# Fitting a nanobody to a PRISE-like Rossmann-fold protein

Let's begin with a tryptophan. It sits on a helix beside two phenylalanines, forming an aromatic patch on our target, a PRISE-like Rossmann-fold domain-containing protein from Pentapetalae. Every structure and outcome here is a computed prediction, untested by experiment.

Here is the target: MNIIGALGLTWSVHRPNNIFRFSPYSLINIIGALCVYAAICKKEGRPLKFPGRKAAWECYAVASDANLIAEQHIWAAVDPYAKNEAFNMNNGDVFKWKHFWEVLAEQFGIEEYGFDKEESGRLRLVEMMEGKVGVWEEIVRENELLPTKLEEVAVWWFADFVLGGEALSDSMNKSKEHGFLGFRNSKKSFISWIKKMKAYKIVP

And here is our starting nanobody: QVQLQESGGGLVQAGGSLRLSCAASGNSFSILLMGWYRQAPGKEREFVAGIVGGGTAYADSVKGRFTISRDNAKNTVYLQMNSLKPEDTAVYYCAAAAHSTPGPYWGQGTQVTVSS

Computed backbone of the complex, before any changes:
Amino acid sequence: MNIIGALGLTWSVHRPNNIFRFSPYSLINIIGALCVYAAICKKEGRPLKFPGRKAAWECYAVASDANLIAEQHIWAAVDPYAKNEAFNMNNGDVFKWKHFWEVLAEQFGIEEYGFDKEESGRLRLVEMMEGKVGVWEEIVRENELLPTKLEEVAVWWFADFVLGGEALSDSMNKSKEHGFLGFRNSKKSFISWIKKMKAYKIVP
Amino acid sequence: QVQLQESGGGLVQAGGSLRLSCAASGNSFSILLMGWYRQAPGKEREFVAGIVGGGTAYADSVKGRFTISRDNAKNTVYLQMNSLKPEDTAVYYCAAAAHSTPGPYWGQGTQVTVSS
Repeated sequence: MNIIGALGLTWSVHRPNNIFRFSPYSLINIIGALCVYAAICKKEGRPLKFPGRKAAWECYAVASDANLIAEQHIWAAVDPYAKNEAFNMNNGDVFKWKHFWEVLAEQFGIEEYGFDKEESGRLRLVEMMEGKVGVWEEIVRENELLPTKLEEVAVWWFADFVLGGEALSDSMNKSKEHGFLGFRNSKKSFISWIKKMKAYKIVP
Repeated sequence: QVQLQESGGGLVQAGGSLRLSCAASGNSFSILLMGWYRQAPGKEREFVAGIVGGGTAYADSVKGRFTISRDNAKNTVYLQMNSLKPEDTAVYYCAAAAHSTPGPYWGQGTQVTVSS
């Protein structure tokens, strides 16, 4: 919880979740992996199943303001272009992966997608993407993409690490209206990055 | 660009230990995450362990036996491999992903051979 003020007079202990180590530049790494995953699902005619925890699917995920600001300052010290974009994307921004999953499915023309409530254990991309080197080679050839190898375009364990993060406590309920506005900005950024990767012939 | 150099591989008896090192050089100040992968003959490269900030992740086959760690001052990642099995025999690759690219840079690999 990171809300202070009159509404936060009973402020609970601030606790960063795993997503708080997550910088805006890390979204590019995750978006890339998820695009490759979606392309493989499309090629194989399989549903685009969400591999993360139910908490990530159903609840708001945010970076705490303190942790996020510290990461932005460290990050901006090494990349002059990062200062404005990182600050704009992460200040008060909240999102749910279920909403981003809809975007991902639409961008890759997949009709069946979602979280499988009956899955007894958590799916993991590192396991699901075993044996997919040949499938990726076919996708690259068939779509005249840049001739990348699967291991060059996706870091599966990192996507699993992020999607397996814990949801924040209910302390974020009061910021839902702010979160919806911030999520719309994040959604536009996700769509823009996906379209850029398609235009650069990295993914179909 | 980031350049990665692995070291510490070799021959070891089953049950033994090895410590792998991977030093990053070049424009390494932008490295977000590092990890270890391995490739046995005739198989695809598989994930072993990864580290990002203070968080770690491991493949199920190595949990409890392998430990990944990172020395940020040296831009070096380590893989402590204990209780080695013949099935751990592979070329081990270091990987690092930077902020500015969607995928990782790869090292040249170091051979680990575990004899029974």

Numbering runs sequentially along each chain, with no antibody scheme. The target's patch is Trp157, Phe158 and Phe161. The binder covers it with its CDR1 and CDR2 loops and some framework, while CDR3 lies near the target's Tyr25 and Glu152. Mutations always belong to the binder, and each variant is built on and compared with the working design, the best so far.

## 1. Thr56Tyr, Ala57Phe, Ala98Ser

In CDR2, Thr56 grazes the target's Phe161 and Ala57 rests on its Trp157; in CDR3, Ala98 brushes its Asn29. This variant is predicted to be a much weaker binder, so we drop it. No reliable pose emerges, though the added rings may crowd the patch.

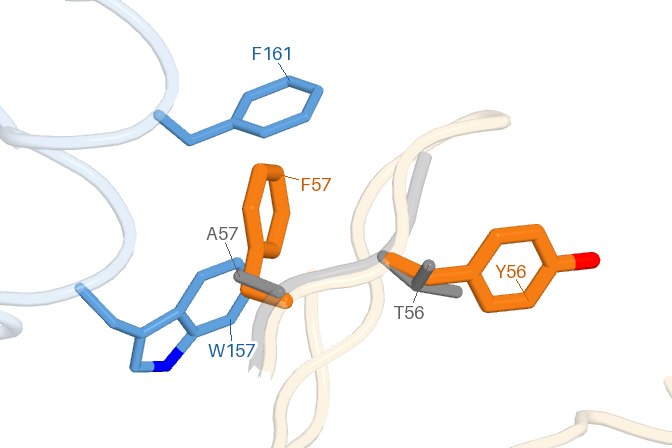
Ala57Phe and Thr56Tyr on the earlier pose near target Trp157 and Phe161, with old side chains gray, new ones orange and target residues blue. The close-ups each come from a single predicted structure, whose polar contacts are dashed; the text goes by what most predictions agree on, which may be fewer bonds.

## 2. His99Tyr, Ser100Tyr

His99 lies against the target's Tyr25, and Ser100 has no steady partner. Per the model, these mutations probably leave affinity about the same, so the working design stands. Tyr100 meets the target's Arg21, which Tyr99 only skims, but the binder shifts and its Leu32 loses contact. Gains and losses may cancel.

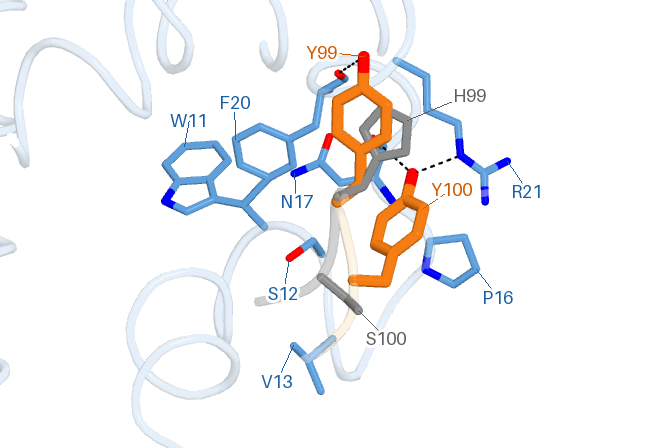
His99Tyr and Ser100Tyr near target Phe20 and Arg21, with the old binder on the new pose.

## 3. Phe29Ile, Gly54Asp, Gly55Val

Phe29 in CDR1 and Gly54 in CDR2 make no lasting contact, while Gly55 grazes the target's Phe161. The predicted result: a large loss in affinity, and we move on. The binder cannot be placed confidently. Glycine permits tight turns, so CDR2's shape may suffer.

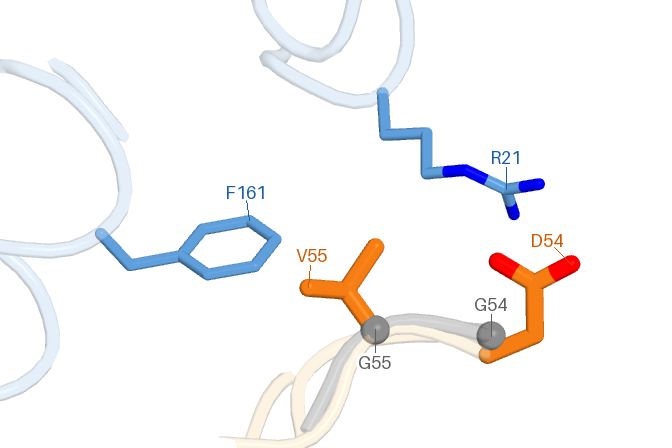
Gly55Val and Gly54Asp on the earlier pose, with target Arg21 and Phe161.

## 4. Gly50Val, Pro102Gly, Pro104Lys

Gly50 skims the target's Trp157. Pro102 brushes its Asn29, Val153 and Val155, and Pro104 presses on its Glu152 and Val155. These mutations are predicted to leave a far poorer binder, which we discard. There is no trustworthy pose; removing both prolines might loosen CDR3.

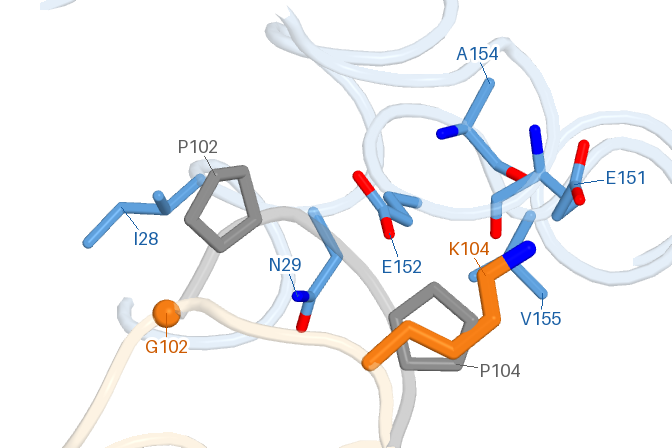
Pro104Lys and Pro102Gly on the earlier pose, near target Asn29, Glu152 and Val155.

## 5. Leu33Ile, Tyr58Asn

Leu33 in CDR1 sits on the target's Trp157 and Phe158, and Tyr58 in CDR2 grazes its Arg124. The pair is expected to weaken binding and is not kept. Ile33 holds both rings and adds the target's Asn29, but Asn58 finds no partner and the binder's Leu32 lifts away. Isoleucine's earlier branch may disturb the fit.

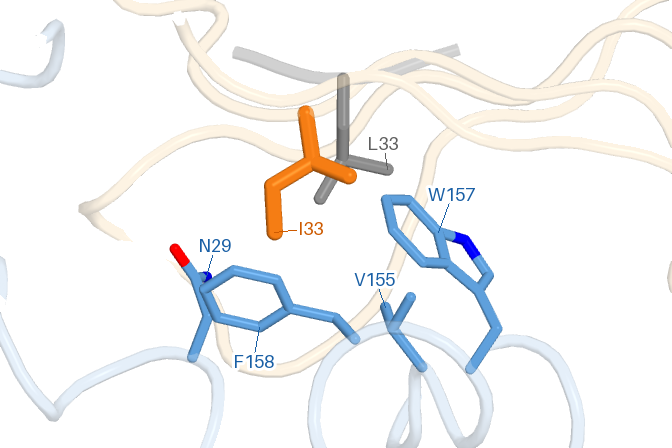
Leu33Ile beside target Asn29, Trp157 and Phe158.

## 6. Val52Met, Thr101Tyr, Pro104Ser

Val52 in CDR2 nestles into the target's aromatic patch, Thr101 brushes its Asn29, and Pro104 meets its Glu152 and Val155. This variant is modelled as a much weaker binder, so we leave it. Without a dependable pose, we cannot assign blame.

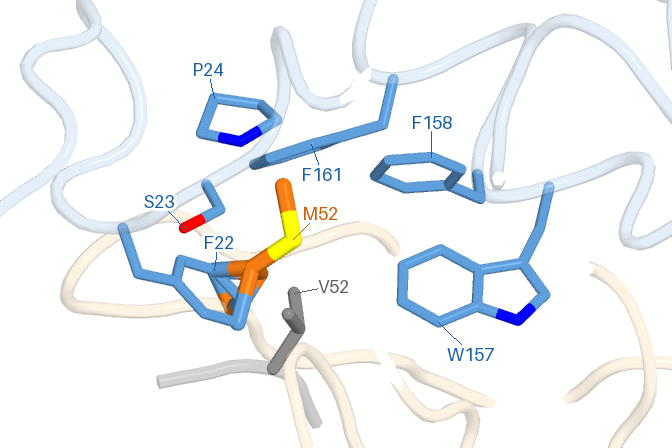
Val52Met beside target Trp157, Phe158 and Phe161.

## 7. Val52Ile, Ser100Tyr, Pro102Leu

Again, Val52 sits in the patch, Ser100 is free, and Pro102 lightly touches the target's Asn29, Val153 and Val155. Per the model, these mutations probably boost affinity, and this becomes our working design.

Ile52 keeps valine's partners, and Tyr100 makes no steady contact. Leu102 reaches the target's hydrophobic Val153, Met197 and Ile202, with a backbone hydrogen bond to its Asn29. As the pose shifts, the binder's Gly103 bonds backbone to backbone with the target's Glu152, and Leu33 gains the target's Val155. Burying leucine plausibly helps, although it is not tested alone.

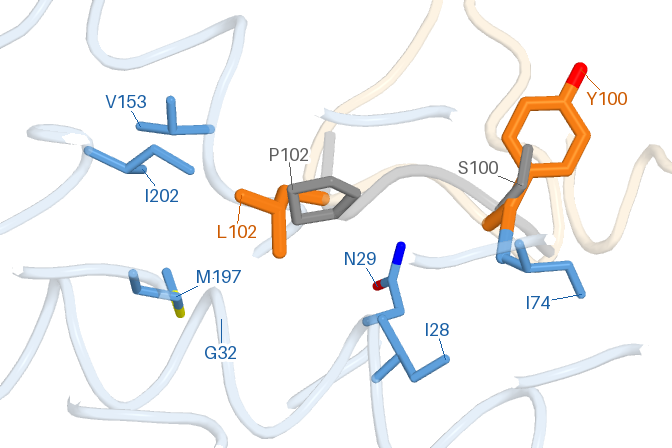
Pro102Leu and Ser100Tyr, with target Val153, Met197 and Ile202 and the old binder on the new pose.

## 8. Ile52Val, Ala98Leu

Ile52 covers the aromatic patch, and Ala98 only skims the target's Asn29. The predicted result: a gain in affinity, so we carry both mutations forward.

The restored Val52 touches the same rings. Leu98 makes a backbone hydrogen bond with the target's Asn29, while Leu102 gives its own up, and the binder's framework Tyr37 now hydrogen-bonds to the target's Trp157. The benefit may come from reseating the binder, and either mutation could be responsible.

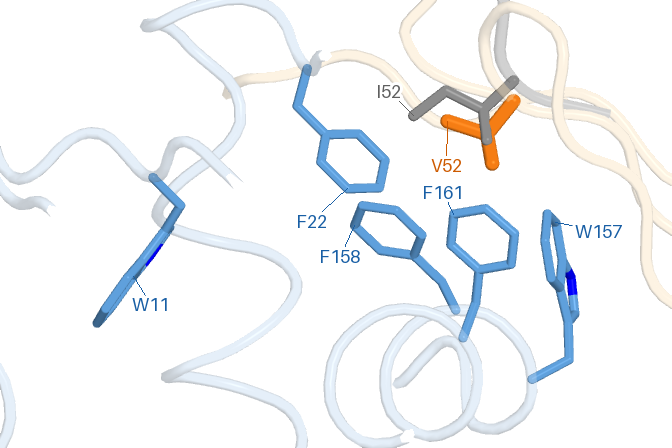
Ile52Val beside target Trp157, Phe158 and Phe161.

## 9. Leu32Glu, His99Tyr, Thr101Glu

Leu32 lies on the target's Ser26, Asn29 and Phe158, His99 meets its Tyr25, and Thr101 now has a backbone hydrogen bond with its Asn29. These mutations are predicted to leave a poorer binder, and we pass. Glu32 moves to the target's Ile28, Tyr99 makes only glancing contacts, and Glu101 disengages. Carboxylates are costly to bury, which may explain the retreat.

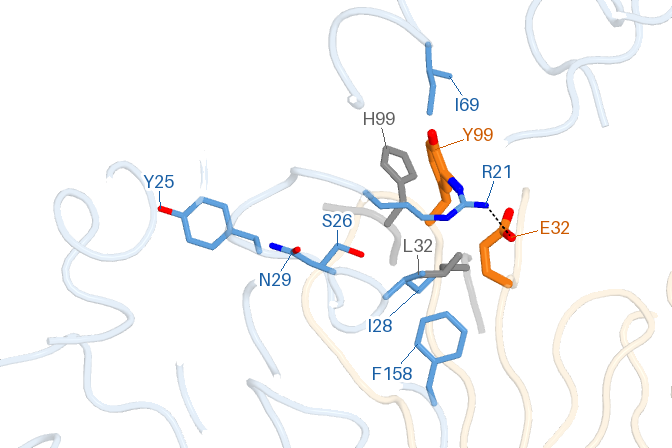
His99Tyr and Leu32Glu near target Tyr25, Ile28 and Phe158.

## 10. Ala57Phe, Tyr100Asn, Leu102Ile

Ala57 rests on the target's Trp157, Tyr100 grazes its Ile4 and Tyr25, and Leu102 fits among its Ile28, Val153, Met197 and Ile202. The trio is expected to weaken binding sharply and is dropped. Phe57 adds the target's Phe161 and Asn100 touches little, while Ile102 retains only the target's Met197 and Gly103 loses its backbone bond. CDR3 seems to come unseated.

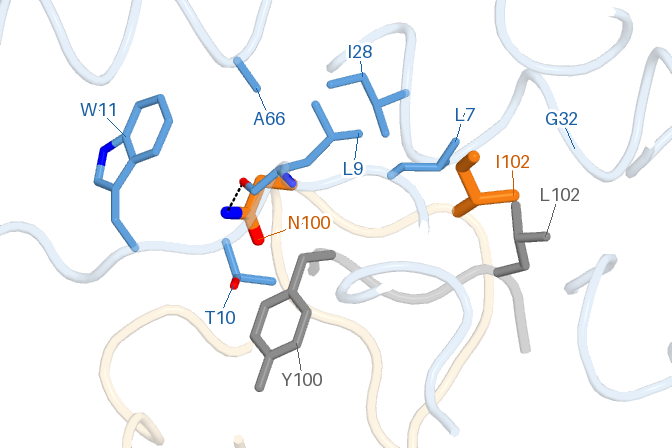
Leu102Ile and Tyr100Asn near target Ile28, Gly32 and Ala66.

## 11. Leu33Arg, Leu98Ile

Leu33 lies across the target's Val155, Trp157 and Phe158, and Leu98 has its backbone bond with the target's Asn29. This variant is computed to be a far weaker binder, so we set it aside. No convincing pose appears, perhaps because arginine brings charge into a greasy spot.

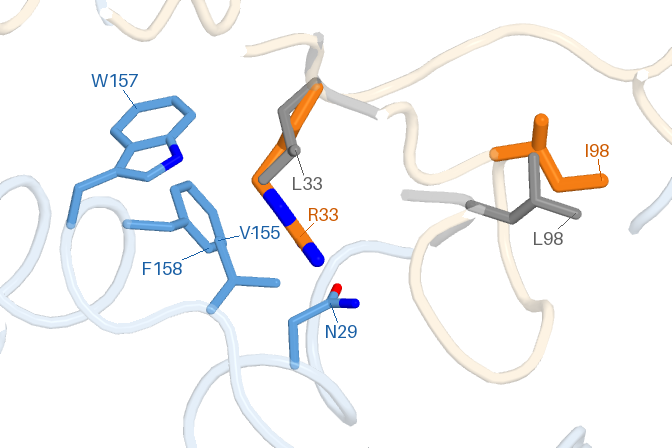
Leu33Arg and Leu98Ile on the earlier pose, near target Asn29, Trp157 and Phe158.

## 12. Leu33Lys, Gly54Leu

Leu33 starts on that same hydrophobic surface, and Gly54 has no steady partner. Per the model, the pair probably lowers affinity greatly, and the working design stays. The pose is again uncertain. Buried charge is a suspect, but so is the lost glycine.

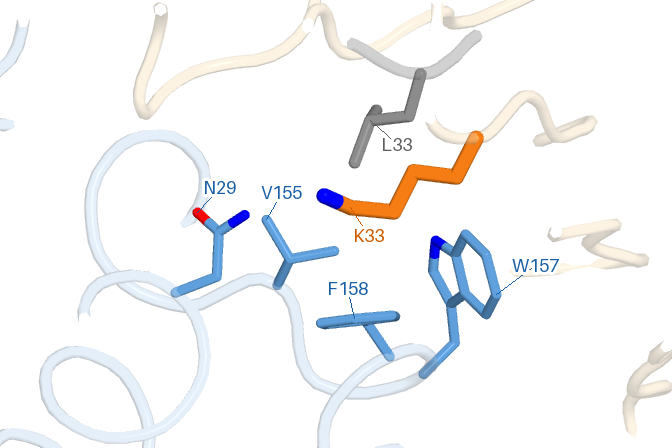
Leu33Lys beside target Val155, Trp157 and Phe158.

## 13. Leu32Phe, Tyr100Leu, Tyr105Asn

Leu32 contacts the target's Ser26, Asn29 and Phe158, Tyr100 skims its Ile4 and Tyr25, and Tyr105 in CDR3 is free. The predicted result: a steep loss in affinity, so none is kept. Phe32 loses the target's Ser26, Leu100 settles on its Tyr25, Asn105 stays free, and Leu33 slips off the target's Val155. These modest changes hardly explain such a drop.

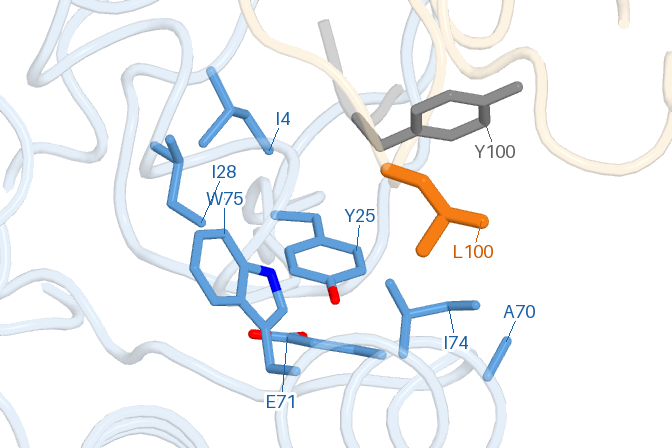
Tyr100Leu near target Ile4, Tyr25 and Ile28.

## 14. Ala57Phe, His99Gln, Gly103Ile

Ala57 touches the target's Trp157, His99 touches its Tyr25, and Gly103 pairs with its Glu152 backbone. These mutations are predicted to leave a much poorer binder, which we reject. Phe57 spreads onto the target's Asp160 and Phe161, but Gln99 leaves Tyr25, and Ile103 merely leans on Glu152. The binder's Glu44 and Thr101 lose hydrogen bonds too, suggesting that added bulk displaces it.

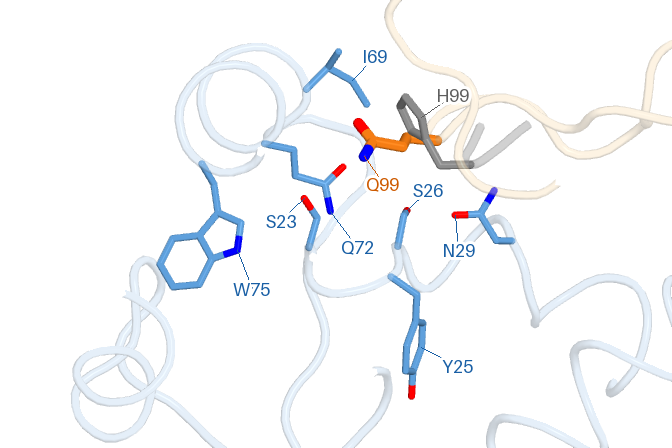
His99Gln near target Tyr25, Ser26 and Asn29.

## 15. Leu33Ala, Gly54Ser, Thr101His

Leu33 covers the target's Val155, Trp157 and Phe158, Gly54 is free, and Thr101 has its backbone bond with the target's Asn29. The combination is expected to weaken binding and is not adopted. His101 preserves that bond and Ser54 stays free, but Ala33 loses Val155, and the binder's Glu44 and Ala57 lose contacts. Alanine may be too small here.

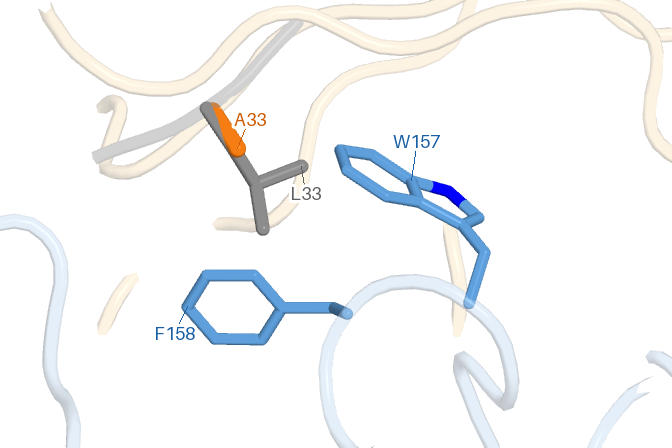
Leu33Ala beside target Trp157 and Phe158, with the old binder on the new pose.

## 16. His99Val, Gly103Tyr, Tyr105Leu

His99 rests on the target's Tyr25, Gly103 bonds with its Glu152 backbone, and Tyr105 has no steady partner. This variant is predicted to be a much weaker binder, so we decline it. Val99 moves to the target's Ile69, and Leu105 stays free. Tyr103 loses the backbone bond and reaches the target's Thr148, Val153 and Ile202, apparently pushing Leu102 off Val153.

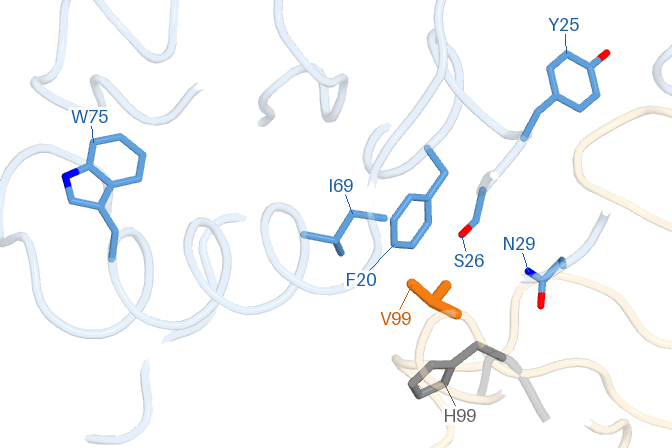
His99Val near target Tyr25 and Ile69.

## What this target wants

Our best design is variant 8, carrying Ala98Leu, Ser100Tyr and Pro102Leu. It is predicted to bind better than the start, with moderate confidence in its interface.

Its sequence is: QVQLQESGGGLVQAGGSLRLSCAASGNSFSILLMGWYRQAPGKEREFVAGIVGGGTAYADSVKGRFTISRDNAKNTVYLQMNSLKPEDTAVYYCAAALHYTLGPYWGQGTQVTVSS

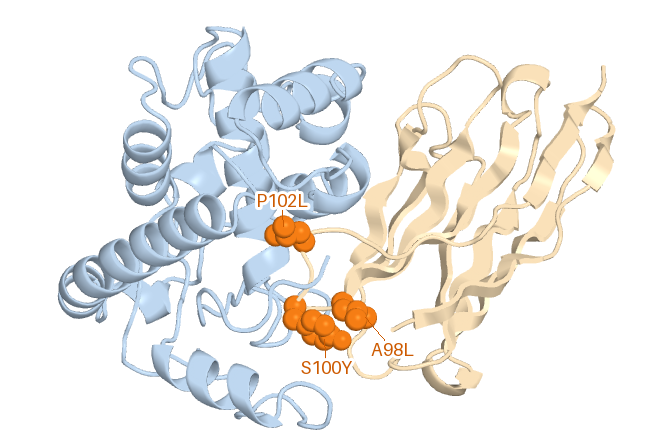
The final complex, target pale blue and binder pale orange, with changed side chains as orange spheres.

Because mutations always come in groups, every single-position lesson is an inference. The predictions favor covering the target's aromatic patch with modest hydrophobic side chains: the binder's Leu32, Leu33, Val52 and Ala57. In CDR3, they favor Leu102 against the target's Ile28, Val153, Met197 and Ile202, Gly103 beside its Glu152 backbone, and backbone hydrogen bonds from Leu98 and Thr101 to its Asn29. His99 rests on the target's Tyr25, while Tyr100 has little evident role.

The framework takes part too. The binder's Tyr37 and Phe47 meet the target's Trp157, Glu44 bonds to its Gly131 backbone, and Asp60 forms a salt bridge with its Arg124, though none of these positions is varied.

The predictions lean against charge at binder positions 32 and 33, phenylalanine at 57, bulk at 103, and replacing the CDR2 glycines. Above all, they favor side chains that fill hydrophobic space while leaving the neighboring contacts in place.